Design review: a minibinder against the DUF3310 protein

The starting design was a 91-residue minibinder that laid its second and third helices against a largely helical face of the target, a protein of unknown function from the DUF3310 family. All structures and binding outcomes here are predictions, with no laboratory measurement behind them.

Target sequence: MESTETKTDEICHPPHYCFGKNEPVKVIQDWKLSFCLGNVLKYIARAGRKEGNSKLQDLLKAKQYIEFEIEGLENENNHA

Starting binder: SKIEDIRKIRKSLISIIIELAENPDDLEEILDKLEELMKETIKEYLEFKKENDDDEEDDELIEMIDDLMDFMLALDSFIDNLLEKEKKEQQ

The binder's Met38, Ile42, Met69 and Leu73 gathered around target Phe35, while its Lys39, Ile42, Lys43 and Leu46 lay against target Phe68. Binder Glu35, Asp76 and Asp80 formed salt bridges with a basic patch comprising target Lys42, Arg46, Lys50 and Lys61. Each candidate was built on the baseline, meaning the best design so far, and compared with it. Swaps always refer to binder residues.

Candidate 1. Ile42Gln replaced a helix 2 residue that packed against target Phe35, Cys36 and Phe68. The model suggested that affinity stayed about where it was, and the swap was not kept. Glutamine held all three contacts and also reached target Tyr65, so a neutral side chain of similar size could apparently stand in for isoleucine despite its polar tip.

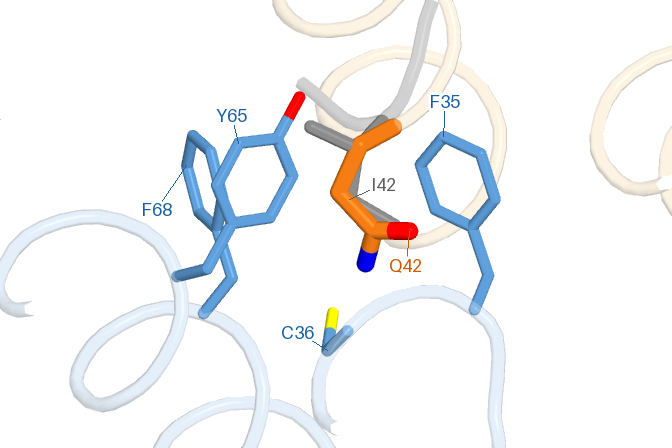
Ile42Gln with target Phe35, Cys36, Tyr65 and Phe68, showing the old side chain in gray, the new one in orange and target residues in blue. In every panel, a dashed line is a polar contact in that particular model; the text follows the consensus of the predictions, so the two can differ.

Candidate 2. Ser77Glu altered a helix 3 position that rested on target Val25. Relative to the baseline, it made for a poorer predicted binder. The complex could not be modelled with confidence, but a carboxylate probably sat badly beside the nonpolar valine, with target Glu23 also nearby.

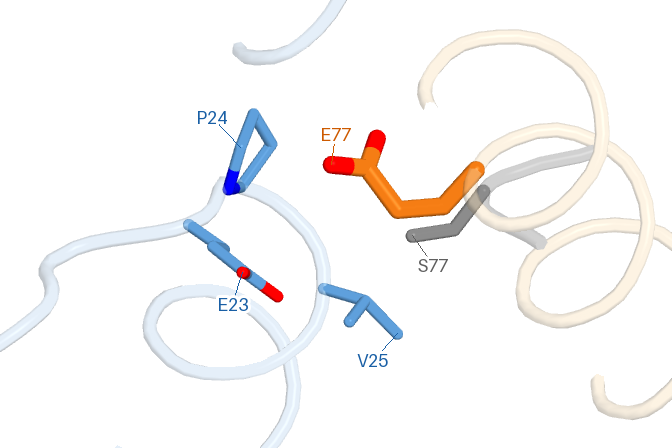
Ser77Glu with target Glu23, Pro24 and Val25.

Candidate 3. Lys39Pro removed a helix 2 side chain that lay along target Gln64 and Phe68. Predicted binding dropped sharply. No reliable placement emerged. Proline cannot donate the backbone hydrogen bond a helix needs, so it likely distorted one of the two binding helices.

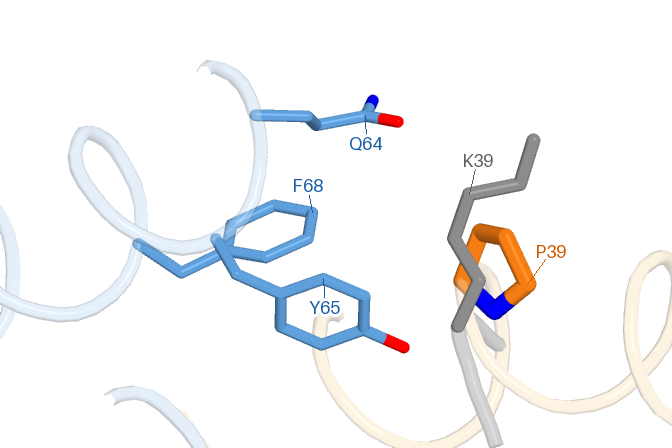
Lys39Pro overlaid on the baseline pose, with target Gln64, Tyr65 and Phe68.

Candidate 4. Leu73Val shortened a helix 3 residue in contact with target Ile28 and Phe35. With this swap, affinity was expected to fall. The binder's position became uncertain. Valine has less reach than leucine and suits a helix less well, and either could have loosened this hydrophobic contact.

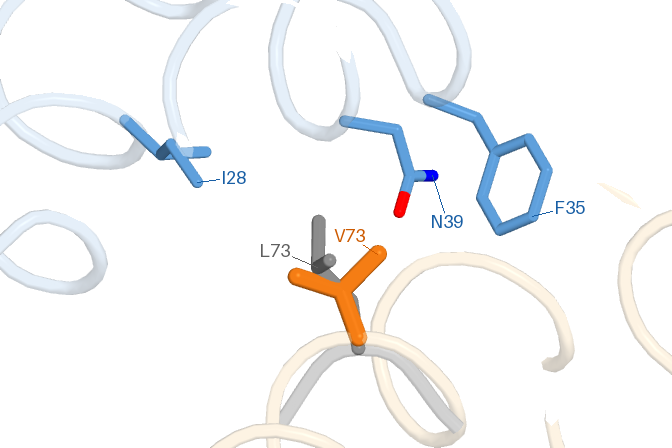
Leu73Val with target Ile28, Phe35 and Asn39.

Candidate 5. Lys50Met and Leu83Arg came together. The binder's Lys50, in helix 2, only grazed target Asn75, and its Leu83, in helix 3, made no lasting target contact. In silico, the pair looked like a major downgrade. There was no dependable model of the complex, and the old contacts did not explain the loss. Disturbed packing within the binder was one possibility.

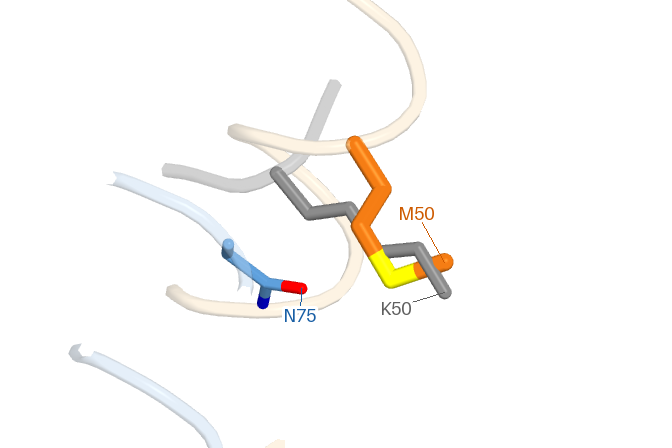
Lys50Met with target Asn75.

Candidate 6. Lys39Gln and Leu73Met changed both binding helices, where the lysine had touched target Gln64 and Phe68 and the leucine target Ile28 and Phe35. The model suggested lower affinity than before. The new contacts could not be resolved. Flexible methionine may have fitted less snugly than leucine, but neither swap was tested alone.

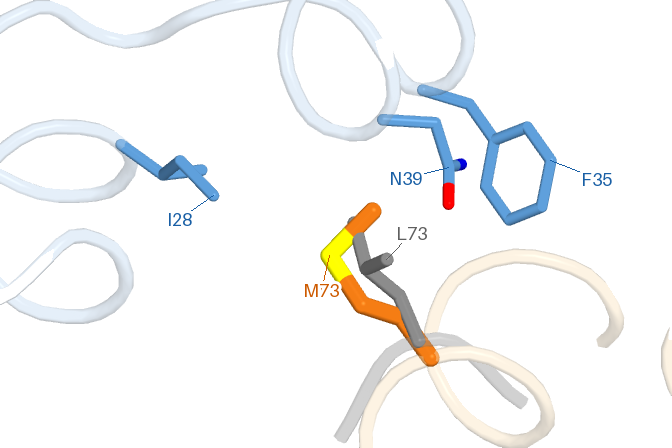
Leu73Met with target Ile28, Phe35 and Asn39.

Candidate 7. Glu35Arg was paired with Ile42Phe in helix 2. The glutamate had formed salt bridges with target Lys42, Arg46 and Lys61 and a hydrogen bond with Tyr43; the isoleucine had sat against target Phe35, Cys36 and Phe68. Against the baseline, this was predicted to be a much poorer binder. It found no convincing pose. Arginine presumably faced repulsion from the basic patch, and phenylalanine may have crowded the target's rings.

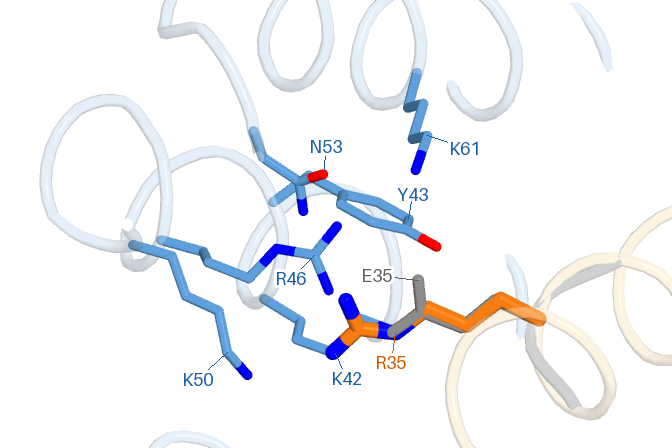
Glu35Arg overlaid on the baseline pose, with target Lys42, Tyr43, Arg46 and Lys61.

Candidate 8. Ser77Pro changed the serine next to target Val25. Modelled binding fell steeply, and no trustworthy arrangement of the two chains remained. Although proline is nonpolar, it probably kinked helix 3 close to the binder's interface residues Leu73, Asp76 and Asp80.

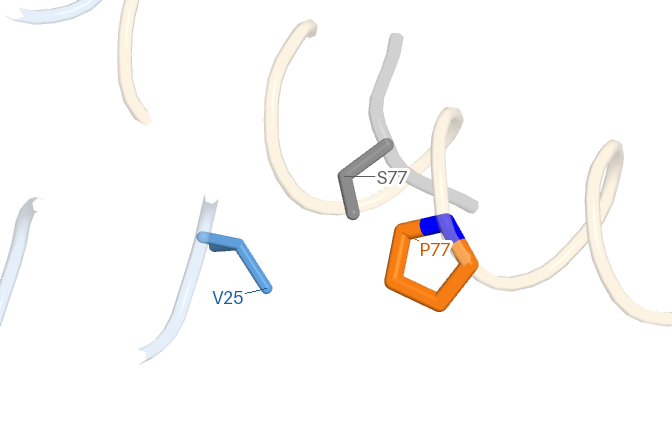
Ser77Pro overlaid on the baseline pose, with target Val25.

Candidate 9. Met38Tyr and Asp53Ser replaced a helix 2 methionine touching target Phe35 and a loop aspartate hydrogen-bonded to target His79. A binder carrying both was expected to lose affinity. Its placement was unreliable. Tyrosine may have been too bulky beside the target's phenylalanine, or the histidine contact may have been missed.

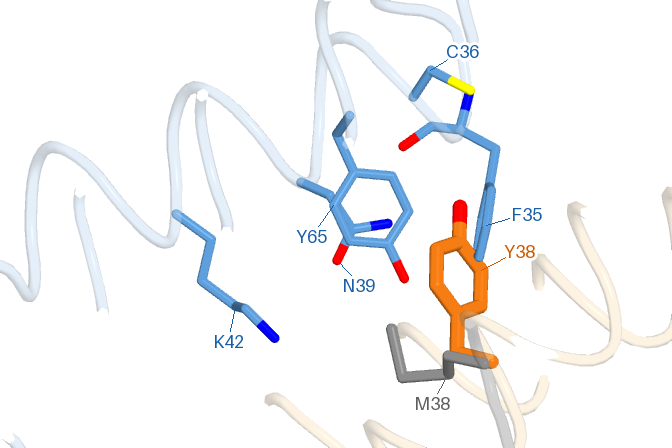
Met38Tyr overlaid on the baseline pose, with target Phe35, Cys36, Asn39, Lys42 and Tyr65.

Candidate 10. Glu35Phe and Asp53Ile exchanged two acids, one facing the target's basic patch and the other its His79, for hydrophobic residues. The computed result looked like a downgrade, with no well-defined complex. Neither new side chain could form salt bridges or hydrogen bonds, a plausible cause, though their shares could not be separated.

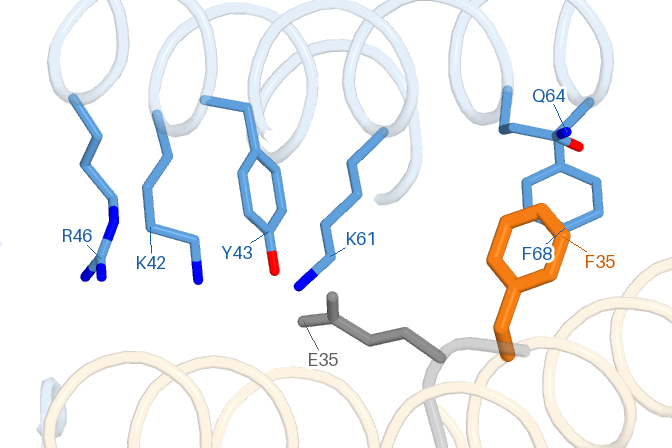
Glu35Phe with target Lys42, Tyr43, Arg46 and Lys61.

Candidate 11. Ile42Lys put a positive charge where isoleucine had met target Phe35, Cys36 and Phe68. The model suggested far lower affinity and could not place the binder confidently. Since neutral glutamine had been tolerated here, the likely problem was burying a full charge among nonpolar residues.

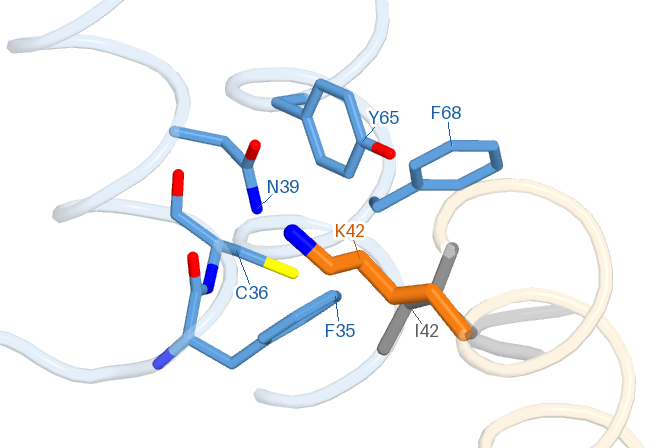
Ile42Lys overlaid on the baseline pose, with target Phe35, Cys36, Tyr65 and Phe68.

Candidate 12. Lys49Tyr replaced the helix 2 lysine that paired with target Glu76. The result was a poorer predicted binder than the baseline, which was therefore still the starting design. The pose was uncertain, but tyrosine could not supply the salt bridge and presumably offered too little in exchange.

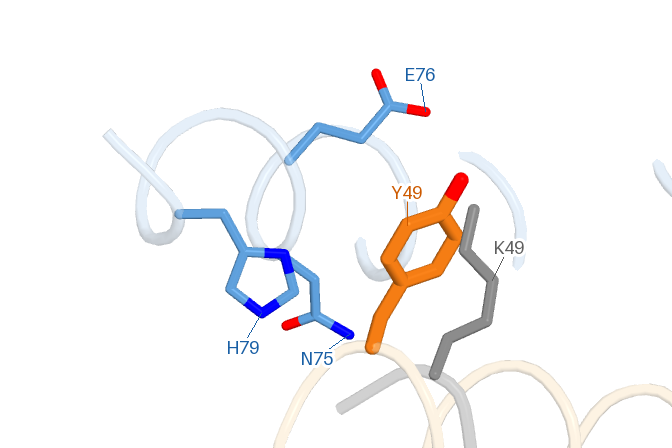
Lys49Tyr with target Asn75, Glu76 and His79.

Candidate 13. Lys39Thr shortened the side chain lying on target Gln64 and Phe68. Predicted binding rose, and this became the baseline. Threonine kept the Phe68 contact and hydrogen-bonded to target Lys61 and Tyr65, although binder Glu35 lost its salt bridge to that lysine. A compact, uncharged residue probably fitted better than a long cation so near the target's Lys61.

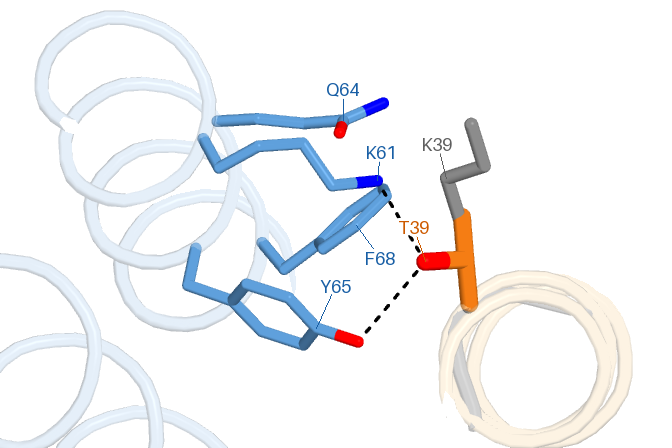
Lys39Thr, with the old binder overlaid on the new pose, beside target Lys61, Gln64, Tyr65 and Phe68.

Candidate 14. Lys85Ile altered a late helix 3 residue that touched target Tyr17. Affinity was expected to hold roughly steady, and the swap was set aside. Isoleucine made no persistent target contact, suggesting that this peripheral interaction had contributed little.

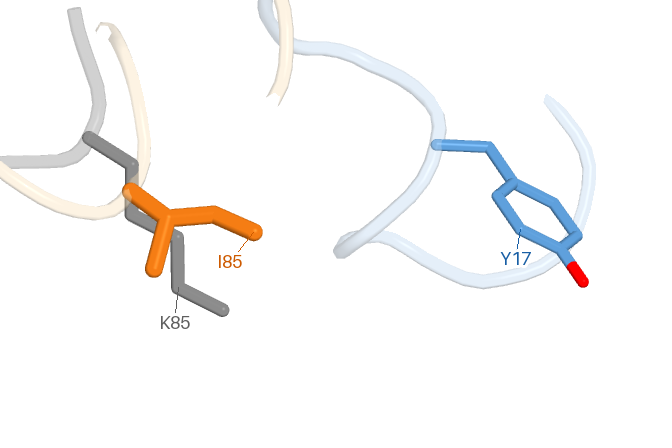
Lys85Ile with target Tyr17.

Candidate 15. Ser77Ile and Asp80Phe made helix 3 more hydrophobic, replacing the serine on target Val25 and the aspartate paired with target Lys50. In silico this looked like an upgrade, and both swaps entered the baseline. Isoleucine packed against target Pro24, Val25 and Lys42, and phenylalanine against target Arg46, Arg49 and Lys50, whose long side chains can cradle a ring. Binder Leu31 and Asp32 now engaged target Lys50, the latter through a salt bridge. The pair's broader packing seemingly outweighed a new approach between like charges, binder Glu28 and target Glu51.

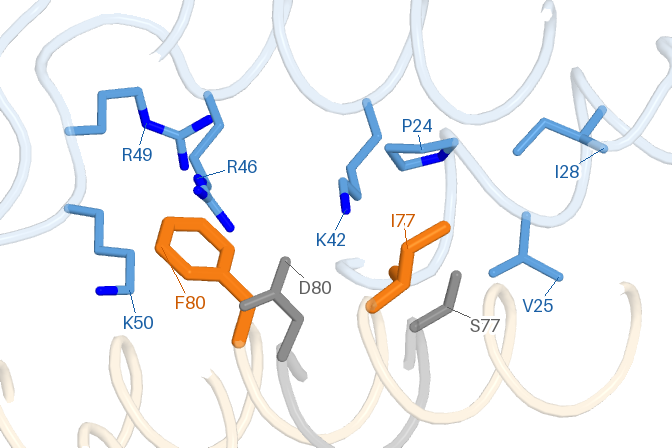
Ser77Ile and Asp80Phe with target Pro24, Val25, Lys42, Arg46, Arg49 and Lys50.

Candidate 16. Met38Ala, Ala74Phe and Glu89Ala were combined. The methionine had packed on target Phe35, while the two helix 3 residues had no regular target contact. The model suggested higher affinity, and all three were carried forward. Binder Phe74 reached target Val25, Ile28 and Gln29, whereas Ala38 only brushed target Phe35 and Tyr65, and Ala89 stayed clear. Binder Leu73 gained target Lys42 and binder Lys87 paired with target Glu51, while Ile77 left target Pro24. The added aromatic packing was a plausible contributor, but no swap was isolated.

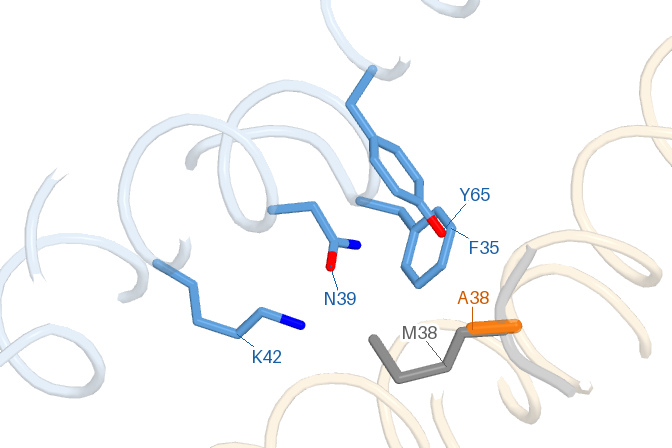
Met38Ala with target Phe35, Asn39, Lys42 and Tyr65.

Candidate 17. Asp70Met replaced a helix 3 acid that had scarcely reached target Phe35. It gave a better predicted binder than the baseline and took its place. Methionine packed against that ring, although binder Phe74 lost touch with target Gln29. Trading a charge for a flexible nonpolar chain likely extended the hydrophobic cover around the target's Phe35.

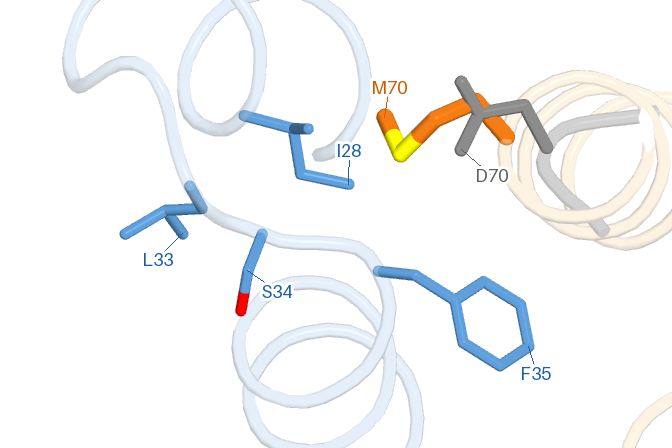
Asp70Met with target Ile28, Leu33, Ser34 and Phe35.

Candidate 18. Thr39Val removed the hydroxyl from a residue that hydrogen-bonded to target Lys61 and Tyr65 and touched Phe68. Computed binding stayed about level, so threonine remained. Valine kept only the Phe68 contact. Because the two residues share a shape, compactness and lack of charge probably mattered more here than the hydrogen bonds.

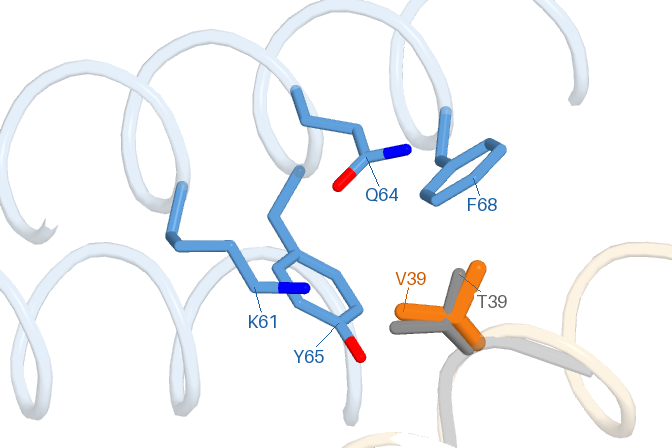
Thr39Val with target Lys61, Gln64, Tyr65 and Phe68.

Candidate 19. Leu31Asp and Lys49Gln changed two helix 2 residues, one packed against target Lys50 and the other paired with target Glu76. With both, affinity was expected to fall, and neither was kept. Aspartate formed salt bridges with target Arg46 and Lys50, and glutamine hydrogen-bonded to target Asn75 and the backbone of Gly72. Binder Glu35 also paired with target Lys50, and binder Lys50 with target Glu71. These exposed polar contacts perhaps failed to repay the loss of leucine's packing and of the salt bridges to target Glu76 and Glu51.

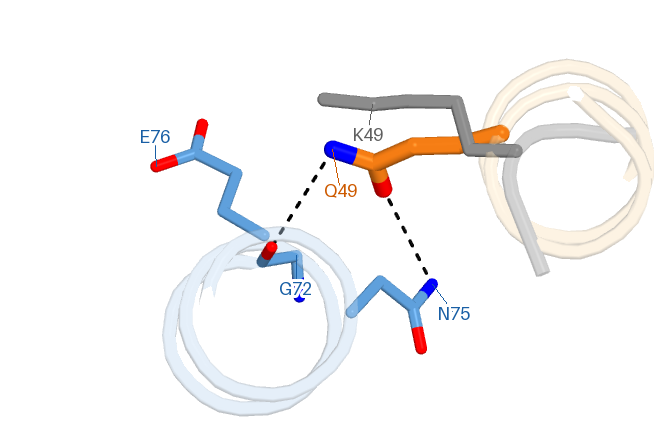
Lys49Gln with target Gly72, Asn75 and Glu76.

The best design overall was candidate 17, carrying Met38Ala, Lys39Thr, Asp70Met, Ala74Phe, Ser77Ile, Asp80Phe and Glu89Ala. It was predicted to bind far better than the starting design, with a confidently modelled interface.

Final binder: SKIEDIRKIRKSLISIIIELAENPDDLEEILDKLEELATETIKEYLEFKKENDDDEEDDELIEMIDDLMMFMLFLDIFIFNLLEKEKKAQQ

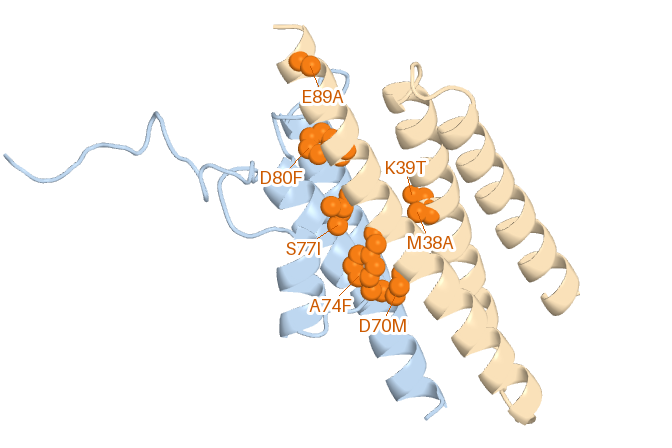
The final complex, with the target in pale blue, the binder in pale orange and side chains that differ from the start as orange spheres.

The predictions favored broad nonpolar cover of the target's Val25, Ile28, Phe35 and Phe68. Binder Ile42, Leu46, Met69, Met70, Leu73, Phe74 and Ile77 supplied it, while Phe80 lay against the target's basic side chains, though the swaps at 74, 77 and 80 were only kept in combination. Binder position 39 suited a small, uncharged residue such as threonine or valine, and position 42 accepted isoleucine or glutamine. Around this core, the favored design kept acids at binder positions 32, 35 and 76 facing target Lys42, Arg46 and Lys50, and lysines at 49 and 87 facing target Glu76 and Glu51.

The predictions argued against proline within either binding helix, a positive charge at binder position 42, an acid at 77, and shortening Leu73 to valine. Candidates that replaced binder Glu35 or Lys49 also fared worse, mostly in paired swaps. For this target, the models favored extending close nonpolar packing while keeping those charge pairs in place.